The target is a fibroblast growth factor from Eumalacostraca, possibly a single domain of that protein.

Target sequence: MADCETCCSCWTCPHESSSDSDSGDEPPFPPGLMPVRNEGRSRETQRLNTPAVSSECISKPPSLRDTLLSHPQLSMRKQLFCMTGWNLSMHPDMRVRGTREHYSLHSIMEVRAVGKGEVQIRGVDSGLFLAMTKKGRLYGEPDEFKENTVFVETLSGAFYNYLSRKYAHFGWYVGIKKSGKPKRAHKTEYGQRAVQFLPRHPYPLG

Starting minibinder: MEEEIDELEEILEKIKEKLEKKYKGKDVRIEAFRTSNNPPELAIVINYDTKKKGKWESAVVVAKNIKELKKKLKEYLESI

Modelled complex:
Amino acid sequence: MADCETCCSCWTCPHESSSDSDSGDEPPFPPGLMPVRNEGRSRETQRLNTPAVSSECISKPPSLRDTLLSHPQLSMRKQLFCMTGWNLSMHPDMRVRGTREHYSLHSIMEVRAVGKGEVQIRGVDSGLFLAMTKKGRLYGEPDEFKENTVFVETLSGAFYNYLSRKYAHFGWYVGIKKSGKPKRAHKTEYGQRAVQFLPRHPYPLG
Amino acid sequence: MEEEIDELEEILEKIKEKLEKKYKGKDVRIEAFRTSNNPPELAIVINYDTKKKGKWESAVVVAKNIKELKKKLKEYLESI
């Protein structure tokens, strides 16, 4: 944890954490028609296949056609892509957020079963387990035996939801806002795009 | 299979053109991936810049096969 005095003001940092603005204002859409608004900065939209980057030395994503023709191999490792346009990422400083970086090691997860319909989500790079505090905040937990690391995984159509097992009586889901910031659990609700995840194979495909 | 993919690419090009015209820019990027579900599914992610405060949006279409994906992308094309 960073020292409050070093964080330029603890008064400012704690107050900002209580001002989540993305309170599920996007209605659910029918499957397959999922427009998503993003409030981030303009994307760096450079083509990954430019000659200056050389696809052989830096794992480039496969082309659209190659992906459509491919047959992916089974793997315990995956990225959890939120329907708000972000891969879930978990960082060594224990922070959880969304990323659009295709090759982020922080977004590579292992989802392991710990009961019927119950999973833990482990960040492969950090070794941390996705967890939820009693205030509804997501973070990376080093202790795999804590109950707040367990989530109920349900499939709804093509999408997975991750309901906190410990806080299931509140209906608290893992969510990523359109901004890429984690959604406060008390603002989460079944059916929101922010709590819907697609598992994807990590780049590069193996 | 090849003909189905050719038709899908044509639909995606039309989507790209319509979004570029609507938002007056060349910042439309289309990605595909297969989900790691069992069975795997196909996902198309369409990212575009709306030109409002640098906001961009992602549209995500998921289907079990190419034929269903084409149908959903045609519906998306009509919606924009």
């Amino acid at each position: 944890m960073a020292d409050c005095e070093t964080c330029c003001s603890c008064w400012t940092c704690p107050h900002e954490s209580s001002s989540d603005s993305d309170s599920g204002d996007e209605p659910p859409f029918p499957p397959g028609l999922m427009p998503v608004r993003n409030e981030g900065r303009s994307r760096e939209t450079q083509r990954l296949n430019t000659p200056a980057v050389s696809s052989e030395c830096i794992s480039k994503p496969p082309s659209l056609r190659d992906t459509l023709l491919s047959h992916p191999q089974l793997s315990m490792r995956k990225q959890l892509f939120c329907m708000t346009g972000w891969n879930l990422s978990m960082h060594p400083d224990m922070r959880v957020r969304g990323t659009r970086e295709h090759y982020s090691l922080h977004s590579i997860m292992e989802v392991r079963a710990v009961g019927k319909g119950e999973v833990q989500i482990r960040g492969v790079d950090s070794g941390l387990f996705l967890a939820m505090t009693k205030k509804g905040r997501l973070y990376g937990e080093p202790d795999e035996f804590k109950e707040n690391t367990v989530f109920v995984e349900t499939l709804s159509g093509a999408f997975y939801n991750y309901l906190s097992r410990k806080y299931a009586h509140f209906g608290w889901y893992v969510g990523i806002k359109k901004s890429g910031k984690p959604k406060r659990a008390h603002k989460t609700e079944y059916g929101q795009r922010a709590v819907q995840f697609l598992p994807r194979h990590p780049y590069p495909l193996g | 299979m090849e003909e189905e993919i050719d038709e899908l690419e044509e639909i995606l090009e039309k989507i790209k053109e319509k979004l570029e015209k609507k938002y007056k820019g060349k910042d439309v990027r289309i990605e595909a991936f297969r989900t790691s579900n069992n069975p795997p599914e196909l996902a198309i992610v369409i990212n575009y810049d709306t030109k409002k405060k640098g906001k961009w949006e992602s549209a995500v279409v998921v289907a079990k096969n190419i034929k269903e994906l084409k149908k959903k992308l045609k519906e998306y094309l009509e919606s924009i």

All structures and binding outcomes here come from computed models of the binder with its target, not from measurement.

## Design 1: D49E/E57K

The binder's Asp49, in strand 2, has no steady target contact, and Glu57, in strand 3, grazes target Val36. With D49E/E57K, computed binding goes down, and the starting sequence remains the working design. The variant cannot be placed with confidence, and such sparse contacts do not explain the loss.

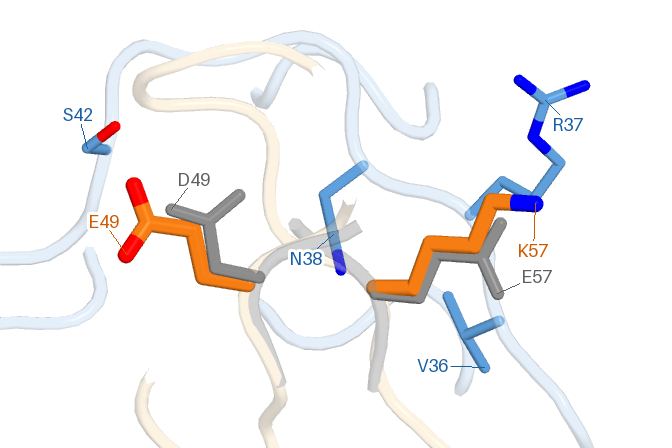
D49E/E57K laid onto the earlier pose near target Val36, Arg37, Asn38 and Ser42, with old side chains gray, new ones orange and target residues blue. Dashes in these pictures mark polar contacts in a single prediction; the description keeps to bonds found in a majority of the models.

## Design 2: R29E/V45A

Binder Arg29, in strand 1, makes no lasting contact, while Val45, in strand 2, rests against target Phe81. R29E/V45A is predicted to be tolerated, with no clear gain, and is not kept. In a shifted pose, Glu29 skims target Arg100 and Ala45 still reaches Phe81, so a smaller nonpolar side chain appears sufficient there.

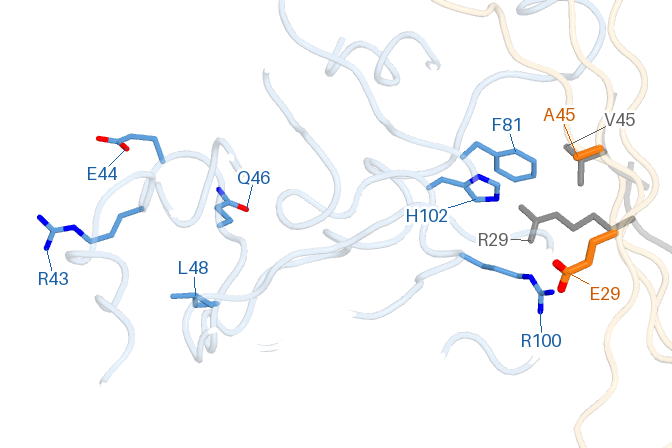
R29E/V45A with target Phe81, Arg100 and His102.

## Design 3: A43W/I66H

Ala43 in the binder's strand 2 lightly touches target Leu198, and Ile66 in helix 2 lightly touches target Leu68. The predicted effect of A43W/I66H is strongly negative, and both swaps are dropped. No reliable pose emerges. Tryptophan may be too bulky for the site, or the more polar histidine may disturb the helix's packing.

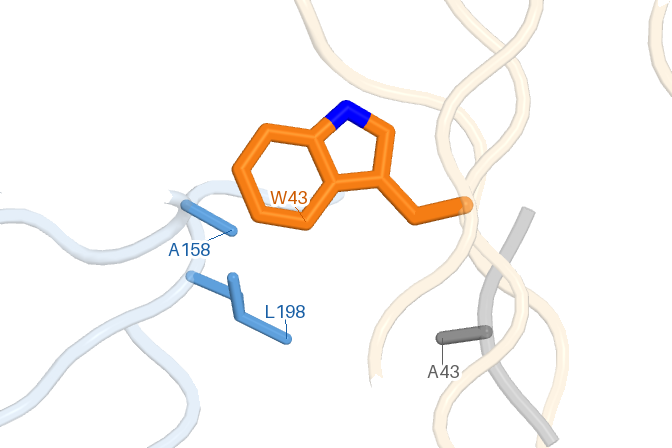
A43W with target Ala158 and Leu198.

## Design 4: T35D/W56L

Binder Thr35, in the loop after strand 1, lies against target Leu198 and Pro199. Trp56, in strand 3, brushes target Arg37 and Arg100. T35D/W56L is predicted to be damaging and is set aside. The pose becomes uncertain. A charge beside nonpolar leucine and proline is a plausible cause, although the tryptophan swap may also contribute.

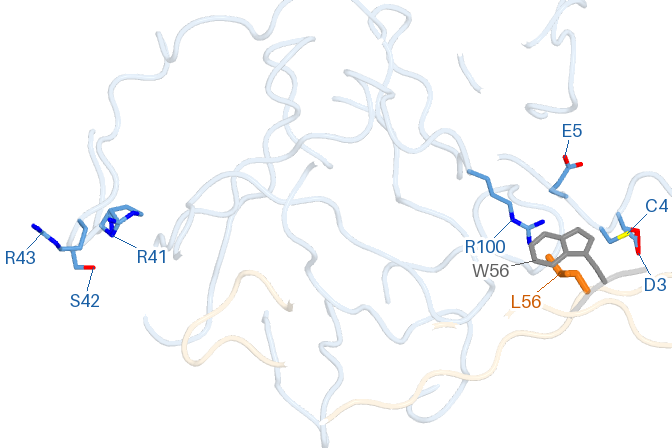
W56L with nearby target residues, including Arg41, Arg43 and Arg100.

## Design 5: R34K

Arg34, in the binder's strand 1, hydrogen-bonds to the backbone of target Thr67, Leu68 and Ser70 and leans on Pro72. Computed binding goes up with R34K, which becomes the working design.

Lys34 keeps the bonds to Leu68 and Ser70 and the Pro72 contact, gives up Thr67, and adds packing against Leu68. The pose shifts, separating binder Ile5 and Leu8 from target Leu68, and binder Thr35 from target Leu198. The slimmer lysine may fit better at the end of this target helix, where backbone carbonyls can accept hydrogen bonds from its amine.

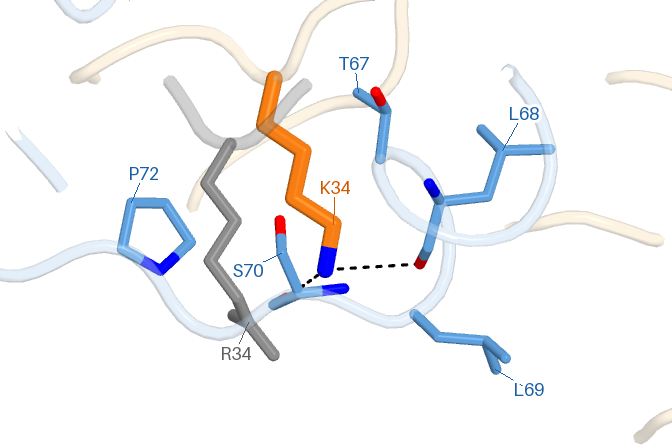
R34K with target Thr67, Leu68, Leu69, Ser70 and Pro72.

## Design 6: T35N

Binder Thr35 now sits against target Pro199. T35N has a negative predicted effect and is discarded. The model finds no dependable placement. Asparagine is uncharged, so charge alone is unlikely to account for both this result and design 4. Like aspartate, it lacks threonine's methyl group and branched shape, which may suit the nonpolar surface or hold the loop in place.

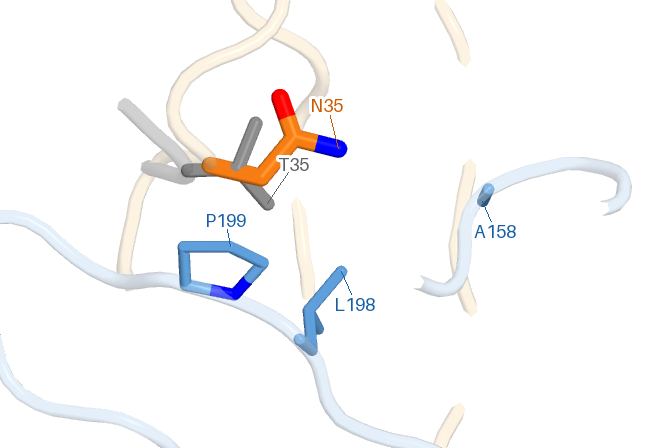
T35N with target Ala158, Leu198 and Pro199.

## Design 7: A43K/N47L

In the binder's strand 2, Ala43 grazes target Leu198 and Asn47 grazes target Arg100. Computed binding goes down sharply with A43K/N47L, leaving the working design unchanged. The pose is again unresolved. Together with design 3, this suggests little room for a large side chain at position 43, though neither design tests that position alone.

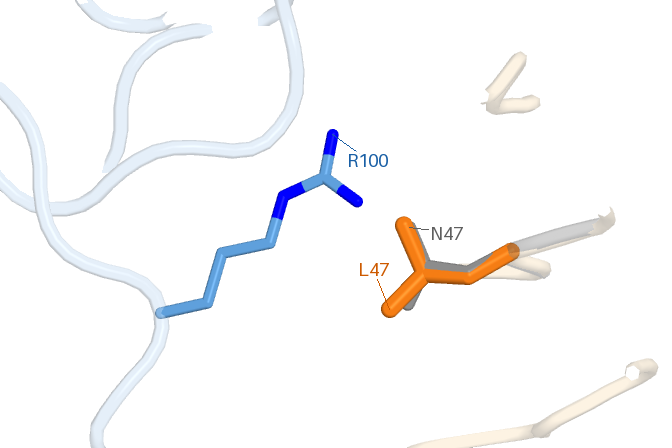
N47L laid onto the earlier pose beside target Arg100.

## Design 8: L42I/V61L

Binder Leu42, in strand 2, meets target Leu68, whereas Val61, in strand 3, has no steady partner on the target. The predicted effect of L42I/V61L is neutral, and the pair is not adopted. The pose moves, but Ile42 retains Leu68 and Leu61 stays out of contact. Both swaps preserve aliphatic character, which probably explains the tolerance.

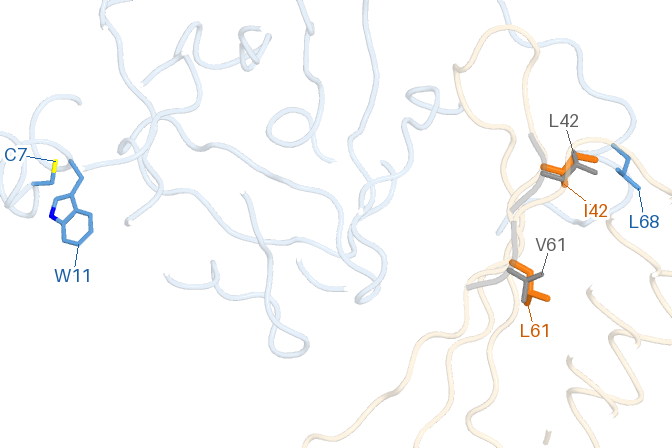
L42I/V61L with target Cys7, Trp11 and Leu68.

## Design 9: R29E/S36M

Binder Arg29 still lacks a steady contact. Ser36, in the loop after strand 1, touches target Pro199 and His201 and forms a backbone-to-backbone hydrogen bond with Pro199. R29E/S36M is predicted to be highly advantageous, and both swaps enter the working design.

Met36 preserves those interactions and extends to target Ser75, Lys78 and Arg200, while Glu29 finds no steady partner. Elsewhere, binder Thr35 regains target Leu198, binder Asn37 bonds to the backbone of target Ala158, and binder Val62 reaches target Met83. The long, flexible methionine probably fills space that serine leaves open, lying along the hydrocarbon portions of lysine and arginine. It is the likelier source of the gain, since R29E brought none in design 2, but it is not tested alone.

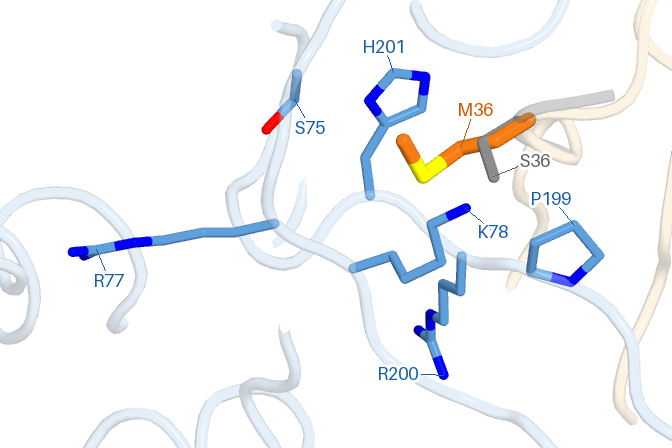
S36M with target Ser75, Arg77, Lys78, Pro199, Arg200 and His201.

## Design 10: E41L/S58A

Glu41, in the binder loop before strand 2, contacts target Ala158, and Ser58, in strand 3, hydrogen-bonds to target Arg100. The predicted effect of E41L/S58A is positive, and the pair is carried forward.

Leu41 stays against Ala158, and Ala58 bonds through its backbone to target Arg193 in place of serine's link to Arg100. Binder Val62 loses its packing with target Met83 and Leu198. Leucine may be a better neighbor for alanine than a carboxylate is, but the contributions of the two swaps cannot be separated.

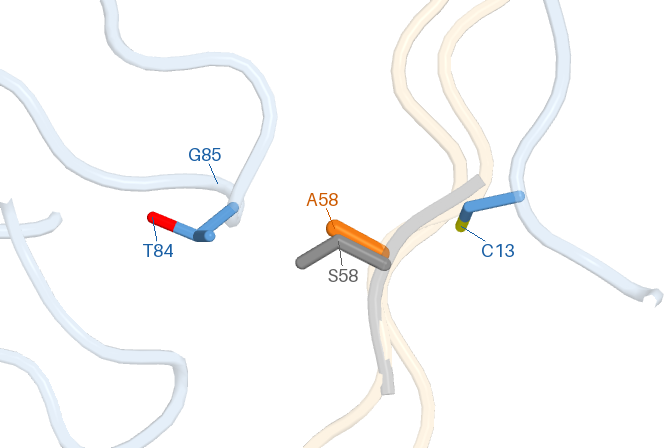
S58A, with the old binder laid onto the new pose, near target Cys13, Thr84 and Gly85.

## Design 11: A43V/W56P

Binder Ala43 has only glancing contact with target Leu198, as does Trp56 with target Arg100 and Lys178. Computed binding holds about level with A43V/W56P, so the working design stands. In a shifted pose, Val43 still grazes Leu198 and Pro56 settles against target Trp86. Position 43 seems to accept a modest nonpolar enlargement. The loss of tryptophan without evident cost also points toward T35D as the problem in design 4.

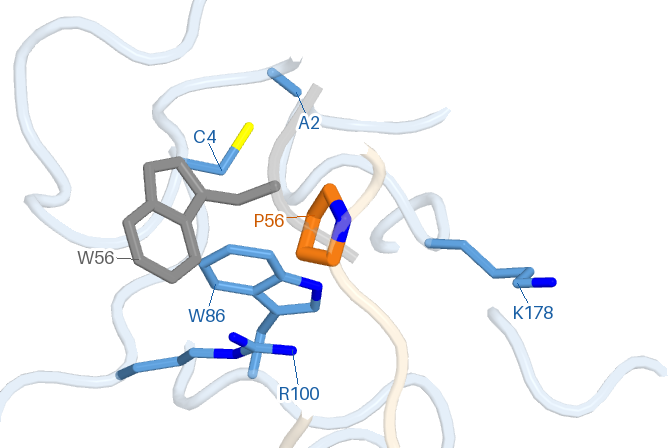
W56P with target Trp86, Arg100 and Lys178.

## Design 12: E31D/W56P

Glu31, in the binder's strand 1, lies against and hydrogen-bonds to target His102 and forms a salt bridge with target Arg200. Binder Trp56 remains peripheral, near target Arg100 and Lys178. E31D/W56P is predicted to be tolerated without improvement and is not retained. As the pose shifts, Asp31 keeps both polar interactions but loses the packing, and Pro56 again meets target Trp86. The carboxylate appears to matter more than side-chain length.

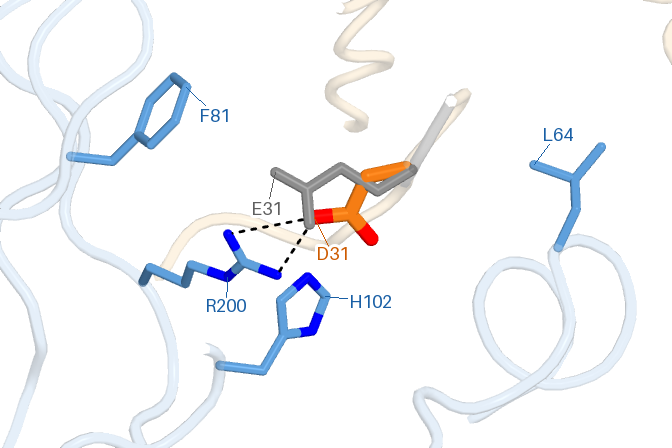
E31D with target Leu64, Phe81, His102 and Arg200.

## Design 13: I5R/K53N

Ile5, in the binder's helix 1, nestles against target Arg65 and Leu69, and loop residue Lys53 brushes target Glu26. I5R/K53N leaves computed binding about the same and is not taken forward. Neither new residue holds a contact, and the shifted pose loses the salt bridges from binder Asp6 and Glu9 to target Arg65. These helix contacts may therefore contribute less than their appearance suggests.

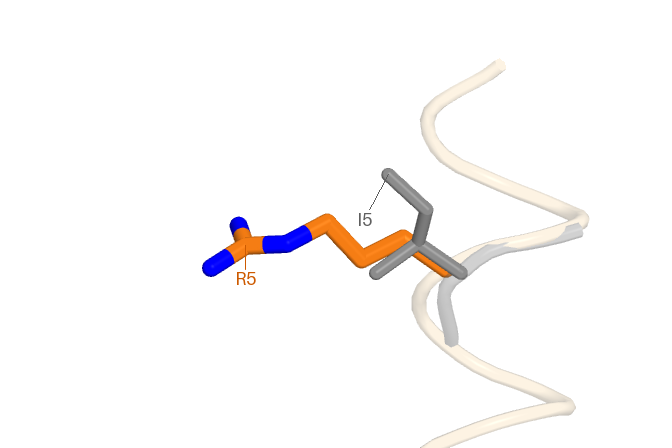
I5R, with the old binder laid onto the new pose and no target residue close enough to draw.

## Design 14: K55E/E75D

Neither Lys55, in a binder loop, nor Glu75, in helix 2, has a steady target contact. K55E/E75D has essentially no predicted effect, and the working design stays. The new residues also remain unengaged, which likely explains why even a charge reversal passes unnoticed.

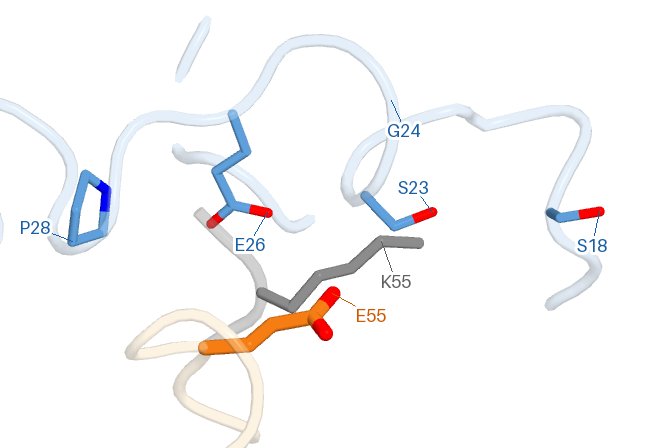
K55E with target Ser18, Ser23, Gly24, Glu26 and Pro28.

## Design 15: V62N

Val62, in the binder's strand 3, lightly touches target Ala158, Phe159 and Leu198. V62N is predicted to be damaging and is not kept. Asn62 grazes the same residues plus target Met83. An amide beside this nonpolar patch probably gives up water without gaining a hydrogen bond, and asparagine also favors a strand less than valine does.

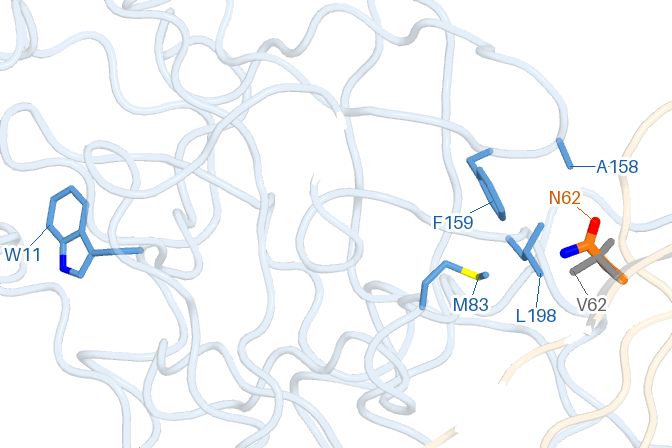
V62N with target Trp11, Met83, Ala158, Phe159 and Leu198.

## The final design and the target's preferences

The best overall is design 10, which carries R29E/R34K/S36M/E41L/S58A. Its modeled interface is confident, and its predicted binding is far better than that of the start.

Final sequence: MEEEIDELEEILEKIKEKLEKKYKGKDVEIEAFKTMNNPPLLAIVINYDTKKKGKWEAAVVVAKNIKELKKKLKEYLESI

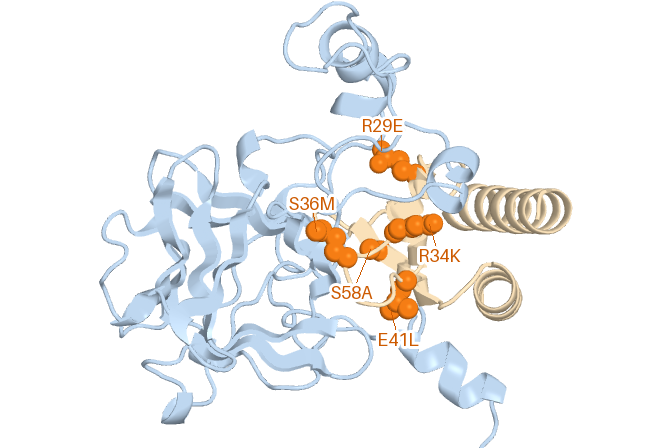
The whole final complex, with the target pale blue, the binder pale orange and side chains that differ from the start as orange spheres.

The predictions favor an interface built around binder strand 1 and the following loop. They prefer lysine to arginine at position 34, beside target Leu68 and Ser70, and threonine at 35, near target Leu198. The largest gain comes with methionine at 36, spanning target Lys78 and Pro199 through His201. Either acidic residue serves at 31, facing target His102 and Arg200.

Nonpolar binder residues cover the remaining surface: Phe33, Val45 and Val60 on target Phe81, leucine or isoleucine at 42 on target Leu68, and Val62 near target Phe159. Leu41 and Ala58 are favored as a pair. Helix 1's contacts with target Arg65 appear less critical, and positions 53, 55, 56, 61 and 75 accept some change.

The predictions argue against aspartate or asparagine at 35 and asparagine at 62. From paired swaps only, they also disfavor D49E/E57K and large side chains at 43, where alanine or valine fits.